# Side-chain replacements in a minibinder against Cupriavidus arginine–tRNA ligase

The target was arginine–tRNA ligase from Cupriavidus, possibly a single domain of it.

Target sequence: MASYCSRFARDFLDANLYFCSAKFTVARGGKVKAIDEAFREAESWYATAIANFAERHQIEFPLAYMEIHVKVTHQFAGRLLRLVRLYDRLFASTMFCNAAGSVSGSEREDTLRRAAKLISQIHLLCIPGNDKFAPDGSRLSTQASSAYKD

Starting binder sequence: SLEEFREKVIKEVKKRLPKKDAEEAIKKIKESKEKNENPIVVLFEFFDETGNIPSVSVLKDLFELAKNQ

The two are predicted to dock like this:
Amino acid sequence: MASYCSRFARDFLDANLYFCSAKFTVARGGKVKAIDEAFREAESWYATAIANFAERHQIEFPLAYMEIHVKVTHQFAGRLLRLVRLYDRLFASTMFCNAAGSVSGSEREDTLRRAAKLISQIHLLCIPGNDKFAPDGSRLSTQASSAYKD
Amino acid sequence: SLEEFREKVIKEVKKRLPKKDAEEAIKKIKESKEKNENPIVVLFEFFDETGNIPSVSVLKDLFELAKNQ
Repeated sequence: MASYCSRFARDFLDANLYFCSAKFTVARGGKVKAIDEAFREAESWYATAIANFAERHQIEFPLAYMEIHVKVTHQFAGRLLRLVRLYDRLFASTMFCNAAGSVSGSEREDTLRRAAKLISQIHLLCIPGNDKFAPDGSRLSTQASSAYKD
Repeated sequence: SLEEFREKVIKEVKKRLPKKDAEEAIKKIKESKEKNENPIVVLFEFFDETGNIPSVSVLKDLFELAKNQ
């Protein structure tokens, strides 16, 4: 069992966890590499961001999502859950920094928006027909891809 | 157990927030019962929506309360 403290975390898990998990199971070839690369980018960014705000104000986080009984059928689903937990660490850490005066409301909002975008990008990669991928995970067509990249 | 936690959060809010903010927050927390929402999630969203983030001391106590649930 786990708890969460942000509405983003609840809404993302409720809407997207099952869908992404199913798509992770059937993903093949270049799509798997694109998803893995998006995870690596997100994980690297979160590690840096969390360390940055932890230096300003250390806190302990709430520990559980409300009784989510989900079977993890793929390693990417486990990674996605971990990213959402890291989002909640940033949510809490930046709130403390804001209360202490070391982070503005605007900087906090921008940080959380970027954090959410990195998680949402993984969800976007799960949507069928969004992009075509080379075996190395790179996008293939700029004509079709650039129309939907954003 | 969630209802016991909701009551604890309401009590802490009454004790620690300015009276007007506390009344608004408690209204939101009570409304969340029908959706079976976690009261701490509702409270933190209230802080973001209003811009009325409380002091570090109050935040510490609210997170300790949530941890001990």

All structures and outcomes below were predicted computationally, and none was tested experimentally.

## Step 1: Glu45Asp

Binder Glu45, in helix 3, formed a salt bridge with target Arg7. The predicted binding verdict was an improvement, and the variant became the parent sequence for further replacements. Asp45 kept the bridge, and binder Phe47 gained contact with target Met95. The shorter acid may have paired with less loss of flexibility.

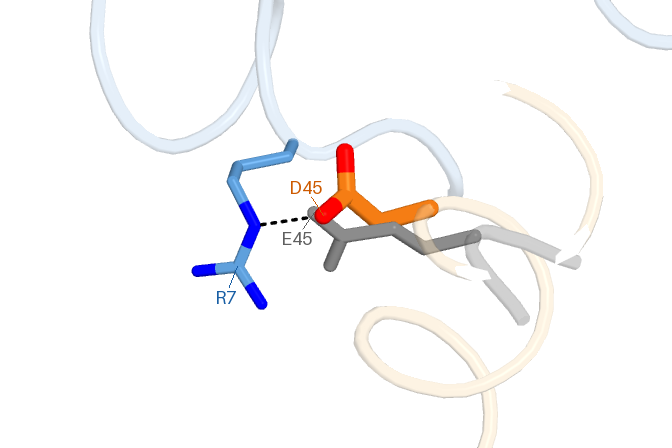
Glu45Asp beside target Arg7, with the old side chain gray, the new one orange and target residues blue. These views use one predicted model apiece and draw its polar contacts as dashes; a bond that most other predictions lack is treated as absent in the text.

## Step 2: Lys60Leu/Phe63Thr

In binder helix 4, Lys60 grazed target Phe96, while Phe63 lay against target Ala92 and Phe96. Variant and parent sequence were predicted to bind about equally, so the parent stayed. Leu60 packed against target Phe96, and Thr63 met target Leu63 instead. Added hydrophobic contact may have offset the lost ring.

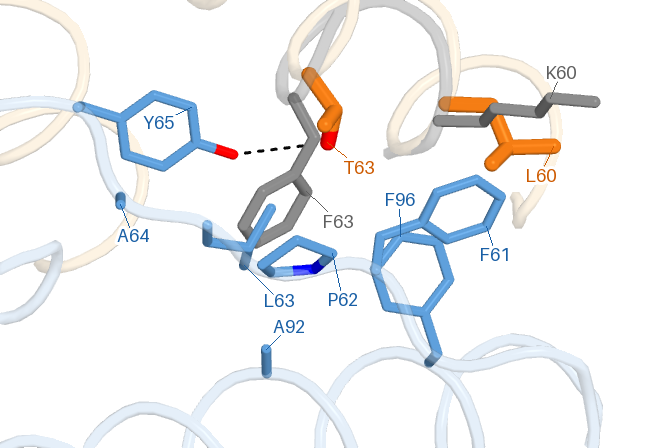
Lys60Leu/Phe63Thr near target Leu63, Ala92 and Phe96.

## Step 3: Val41Leu/Phe44Met

In binder helix 3, Val41 touched target Tyr4, Cys5 and Arg7, and Phe44 touched target Cys5, Phe91 and Met95. With both replacements in place, the binder roughly matched the parent sequence in predicted binding and was not adopted. Both positions lost target Cys5, but Leu41 reached target Arg10. Met44 kept the other hydrophobic contacts, apparently standing in for the ring.

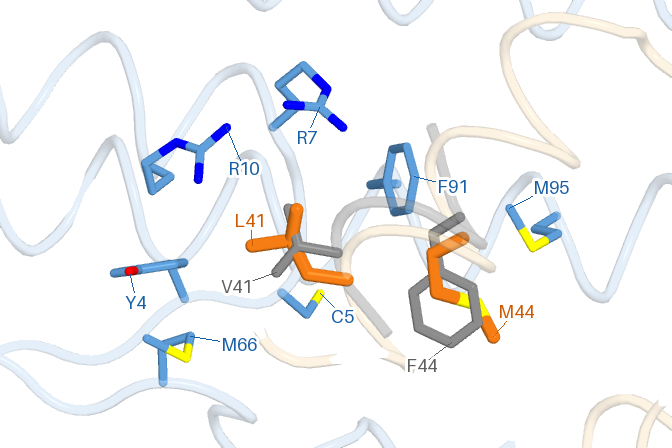
Val41Leu/Phe44Met near target Cys5, Arg10, Phe91 and Met95.

## Step 4: Phe47Leu/Pro54Lys

Binder Phe47 rested on target Met95, and loop residue Pro54 brushed target Ala99. Predicted binding worsened sharply, and the pair was discarded. The variant could not be placed reliably on the target. Loss of either aromatic packing or proline's loop rigidity could have been responsible.

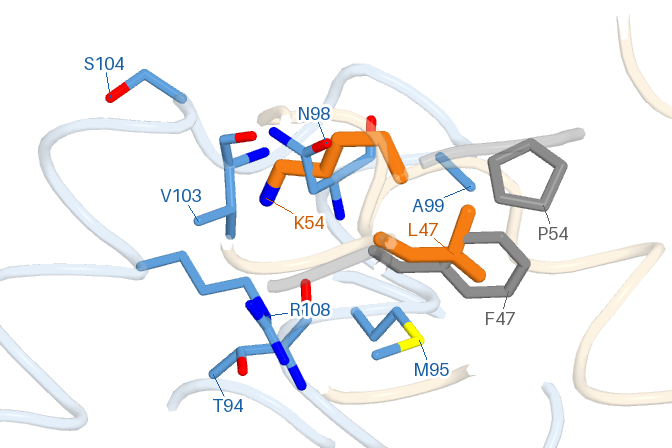
Phe47Leu/Pro54Lys, superposed on the parent pose, near target Met95 and Ala99.

## Step 5: Val41Leu/Phe46Tyr

Binder Val41 contacted target Tyr4, Cys5 and Arg7; its helix neighbor Phe46 had no stable partner on the target. The variant was predicted to bind more tightly and became the parent sequence. Leu41 spanned target Tyr4, Ser6, Arg7 and Arg10, while Tyr46 stayed unengaged. Leucine's reach may have helped, but it brought no net gain in step 3, and neither replacement was tested alone.

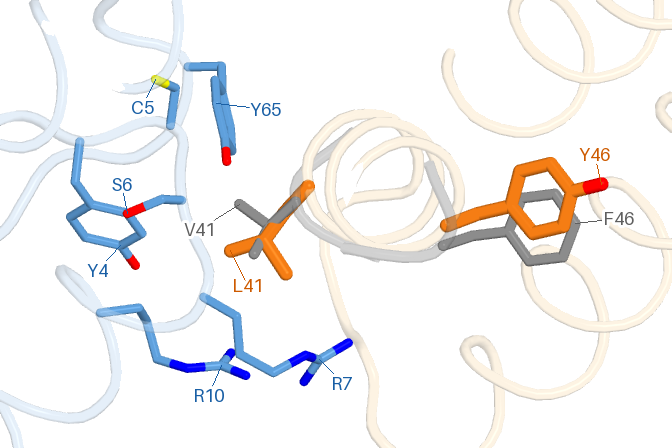
Val41Leu/Phe46Tyr near target Tyr4, Ser6, Arg7 and Arg10.

## Step 6: Lys30Glu/Ile40Met

Neither binder Lys30 (helix 2) nor Ile40 (helix 3) touched the target consistently. With these replacements, the binder outperformed the parent sequence in the prediction and succeeded it. Neither new residue made a lasting contact, so the interface offered no explanation.

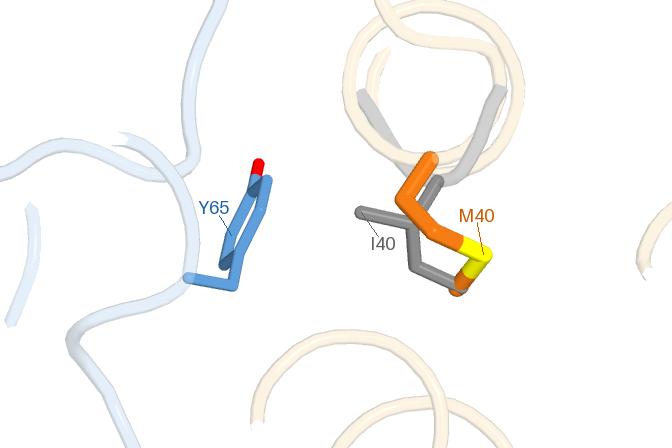
Ile40Met near target Tyr65.

## Step 7: Leu2Ile/Asn38Asp

Binder Leu2, in helix 1, had no steady target contact, and loop residue Asn38 lay against target Met66. The predicted verdict was weaker binding, and the parent sequence was retained. Asp38 still met target Met66, but binder Leu41, Phe47 and Asp48 lost target Tyr4, Met95 and Phe91, respectively, despite new contacts elsewhere. A charge beside methionine may have been unfavorable, although Ile2 could also have contributed.

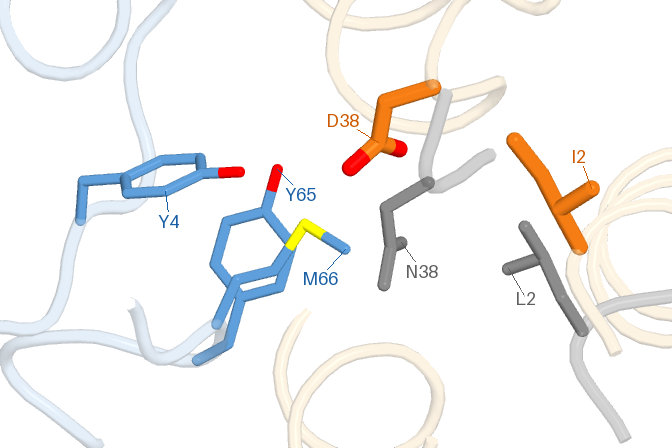
Leu2Ile/Asn38Asp, with target Tyr4, Tyr65 and Met66.

## Step 8: Phe44Glu

Binder Phe44 now packed against target Phe91. Compared with the parent sequence, the variant was predicted to bind more weakly and was dropped. Glu44 kept that contact and hydrogen-bonded to target Tyr65, but the three contacts lost in step 7 disappeared again. The hydrogen bond probably could not repay the cost of placing a carboxylate on a hydrophobic surface.

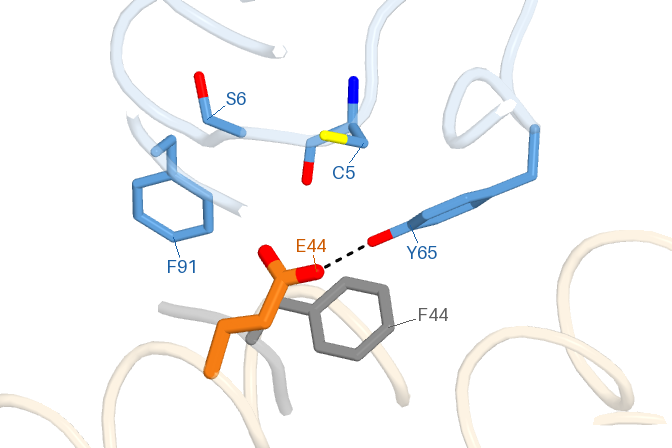
Phe44Glu near target Tyr65 and Phe91.

## Step 9: Ile53Phe/Gln69Lys

Binder loop residue Ile53 sat against target Met95, Asn98 and Ala99, and terminal Gln69 hydrogen-bonded to the backbone of target Tyr65. The variant fell far below the parent sequence in predicted binding and was rejected. Phe53 exchanged target Ala99 for Arg108, binder Phe47 lost target Met95, and Lys69 only skimmed target Tyr65. Crowding by the ring, the missing hydrogen bond, or both may have been the cause.

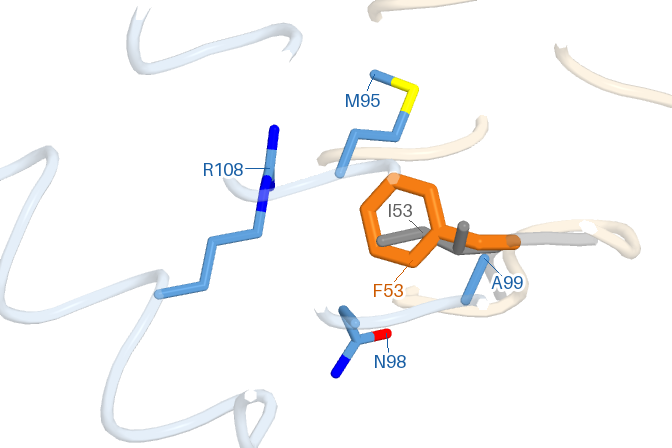
Ile53Phe near target Met95, Asn98, Ala99 and Arg108.

## Step 10: Leu41Pro

Binder Leu41 covered target Tyr4, Ser6, Arg7, Arg10 and Met66. Predicted binding deteriorated greatly, and the parent sequence stood. Pro41 reached only target Cys5, and binder Gln69 lost its hydrogen bond to the target. Proline is short and lacks a backbone amide hydrogen, so it probably both uncovered this patch and distorted helix 3.

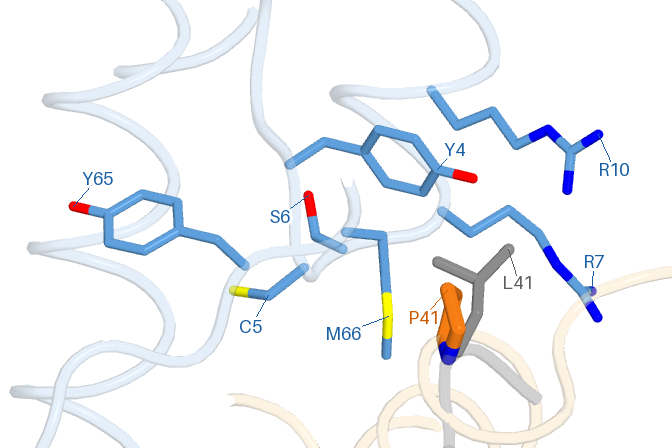
Leu41Pro near target Tyr4, Cys5, Arg7 and Arg10.

## Step 11: Phe44Glu/Phe47Asp/Phe63Leu

Binder Phe44 touched target Phe91, Phe47 touched target Met95, and Phe63 touched target Ala92 and Phe96. Against the parent sequence, the variant was predicted to bind far more weakly and was not kept. No dependable complex emerged. Removing three rings while adding two charges likely undermined the hydrophobic interface; Phe44Glu had already been unfavorable alone.

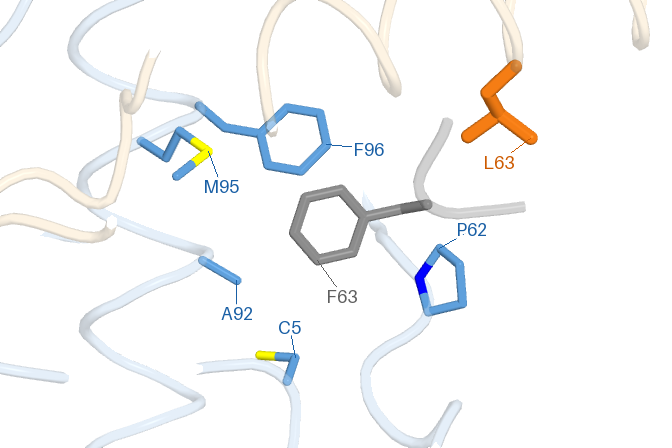
Phe63Leu, superposed on the parent pose, near target Ala92 and Phe96.

## Step 12: Glu37Lys/Glu64Ile

Binder loop residue Glu37 formed salt bridges with target Arg7 and Arg10, whereas Glu64, in helix 4, had no regular partner. With this pair, the binder greatly underperformed the parent sequence in the prediction and was set aside. Lys37 disengaged, and Ile64 only grazed target Pro62. Charge reversal beside two arginines was the likelier cause, uncompensated by a new bridge from binder Glu49 to target Arg7.

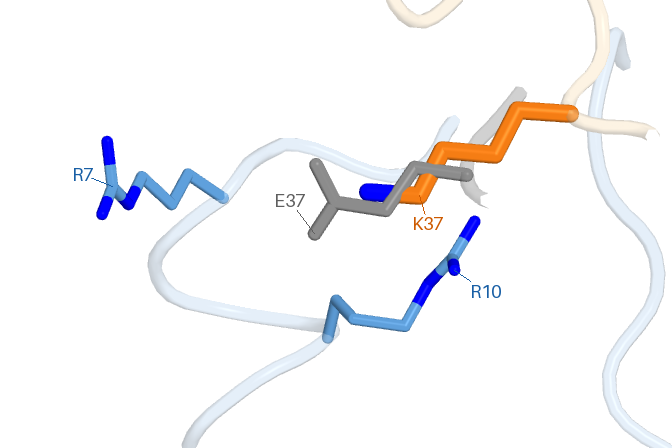
Glu37Lys near target Arg7 and Arg10.

## Step 13: Phe44Lys/Leu59Ala/Glu64Ile

Binder Phe44 contacted target Phe91, Leu59 (helix 4) contacted target Met95 and Phe96, and Glu64 was unengaged. The predicted verdict was much weaker binding, leaving the parent sequence unchanged. The variant's placement was too uncertain to assign contacts. A charge at binder position 44 and truncation at 59 could each have disrupted hydrophobic packing.

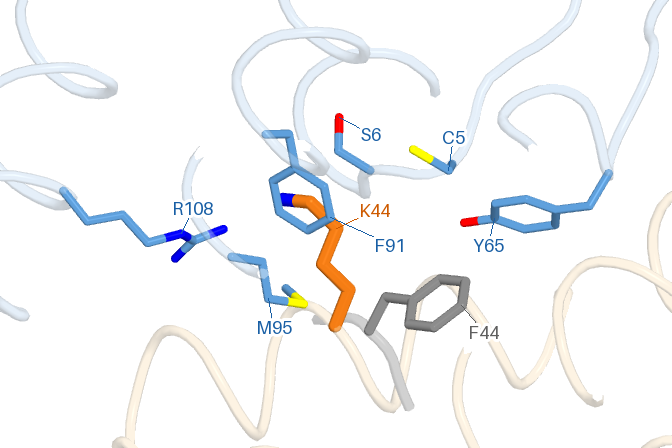
Phe44Lys, superposed on the parent pose, near target Phe91 and Met95.

## Step 14: Leu41Glu/Phe44Tyr/Lys60Leu

Binder Leu41 lay across target Tyr4, Ser6, Arg7, Arg10 and Met66. Binder Phe44 met target Phe91, and Lys60 lightly touched target Glu60 and Phe96. The variant was predicted to bind more tightly than the parent sequence and replaced it.

Glu41 kept most of leucine's packing, adding salt bridges to both target arginines and a hydrogen bond to target Tyr4. Tyr44 packed against target Cys5, Leu63, Ala64 and Phe91 and hydrogen-bonded to the Ala64 backbone. Leu60 settled on target Pro62 and Phe96, while binder Phe63 left target Ala92 and Phe96 for Leu63. Each new side chain seemed to complement its surroundings, but their contributions were not separated.

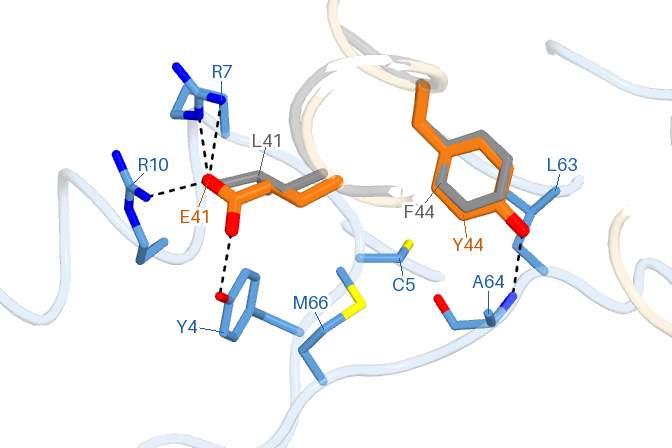
Leu41Glu/Phe44Tyr near target Tyr4, Arg7, Arg10 and Ala64.

## Step 15: Phe63Ile/Ala66Ser

In binder helix 4, Phe63 rested on target Pro62 and Leu63, and Ala66 brushed target Ala64. So modified, the binder trailed the parent sequence in predicted binding and was not carried forward. Ile63 touched target Phe96 instead, Ser66 disengaged, and binder Met40 and Leu60 lost target Ala64 and Pro62, respectively. Together, the replacements may have loosened the hold on this target loop.

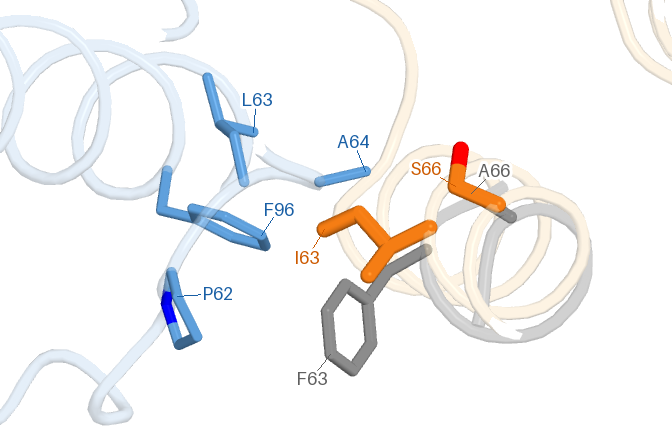
Phe63Ile/Ala66Ser near target Pro62, Leu63, Ala64 and Phe96.

## Step 16: Tyr44His/Ile53Leu

Binder Tyr44 linked target Cys5, Leu63 and Phe91 and hydrogen-bonded to the target Ala64 backbone. Binder Ile53 touched target Met95, Asn98, Ala99 and Arg108. Predicted binding declined steeply, and the parent sequence remained. No credible binding arrangement was found. Histidine may have been too short and polar, or leucine's different branching may have fitted poorly.

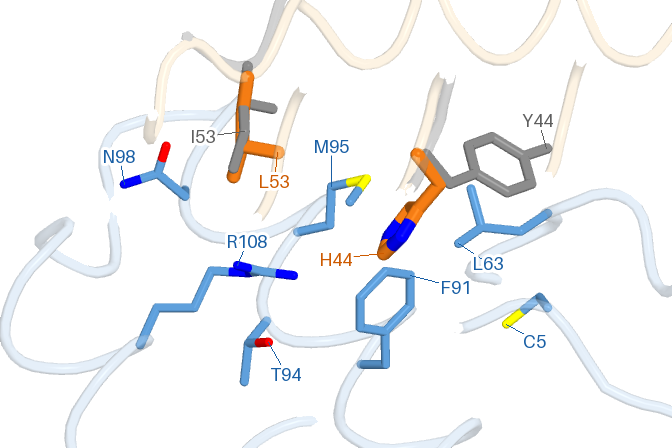
Tyr44His/Ile53Leu, superposed on the parent pose, near target Leu63, Phe91, Met95 and Asn98.

## Step 17: Glu41Tyr/Asp48Glu

Binder Glu41 paired with target Arg7 and Arg10 and hydrogen-bonded to target Tyr4. Binder Asp48, also in helix 3, touched target Phe91 and paired with target Arg108. The variant was predicted to bind much more weakly than the parent sequence and was discarded. Glu48 preserved its contacts. Tyr41 packed broadly and hydrogen-bonded to target Arg10, but could form no salt bridges. Binder Glu37 also lost its bridge to target Arg7, and Tyr44 its backbone hydrogen bond, suggesting that the bulky ring displaced its neighbors.

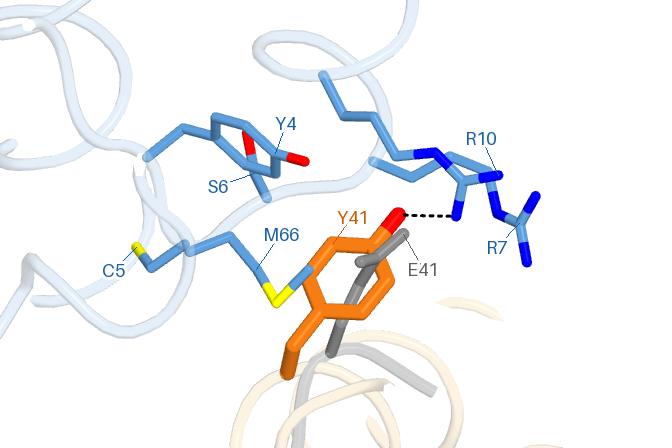
Glu41Tyr near target Tyr4, Arg7 and Arg10.

## Resulting design

The best design overall arose in step 14. It carried Lys30Glu/Ile40Met/Val41Glu/Phe44Tyr/Glu45Asp/Phe46Tyr/Lys60Leu and was predicted to bind far better than the starting binder, with a confidently modelled interface.

Final binder sequence: SLEEFREKVIKEVKKRLPKKDAEEAIKKIEESKEKNENPMEVLYDYFDETGNIPSVSVLLDLFELAKNQ

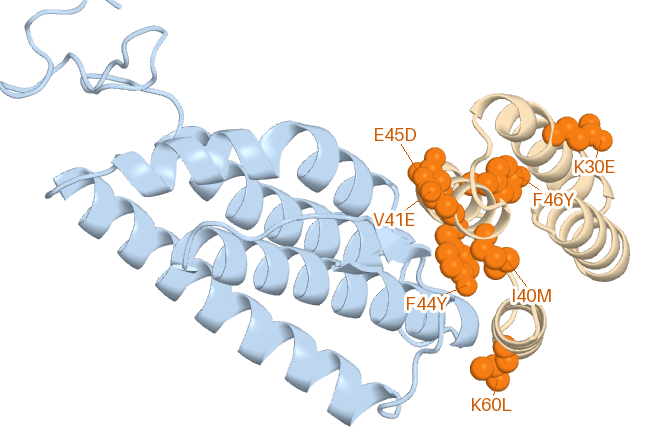
The final complex, with the target pale blue, the binder pale orange and side chains differing from the start as orange spheres.

## What the predictions favored

The predictions favored acids facing the target's arginines: binder Glu37 and Glu41 at Arg7 and Arg10, the short Asp45 at Arg7, and Asp48 at Arg108.

Between these charged sites, they favored hydrophobic coverage of target Phe91, Met95, Phe96 and Ala99 by binder Tyr44, Phe47, Ile53, Val56, Leu59 and Leu60. Binder Met40, Leu60 and Phe63 covered the target loop from Pro62 to Ala64. Position 44 suited a large, mostly nonpolar side chain, with tyrosine also supplying a backbone hydrogen bond.

Proline at binder position 41 and glutamate at 44 were each disfavored alone. Evidence from combined replacements, and therefore less certain, argued against lysine at 37, tyrosine at 41, lysine or histidine at 44, smaller side chains at 47 and 59, and replacing Ile53.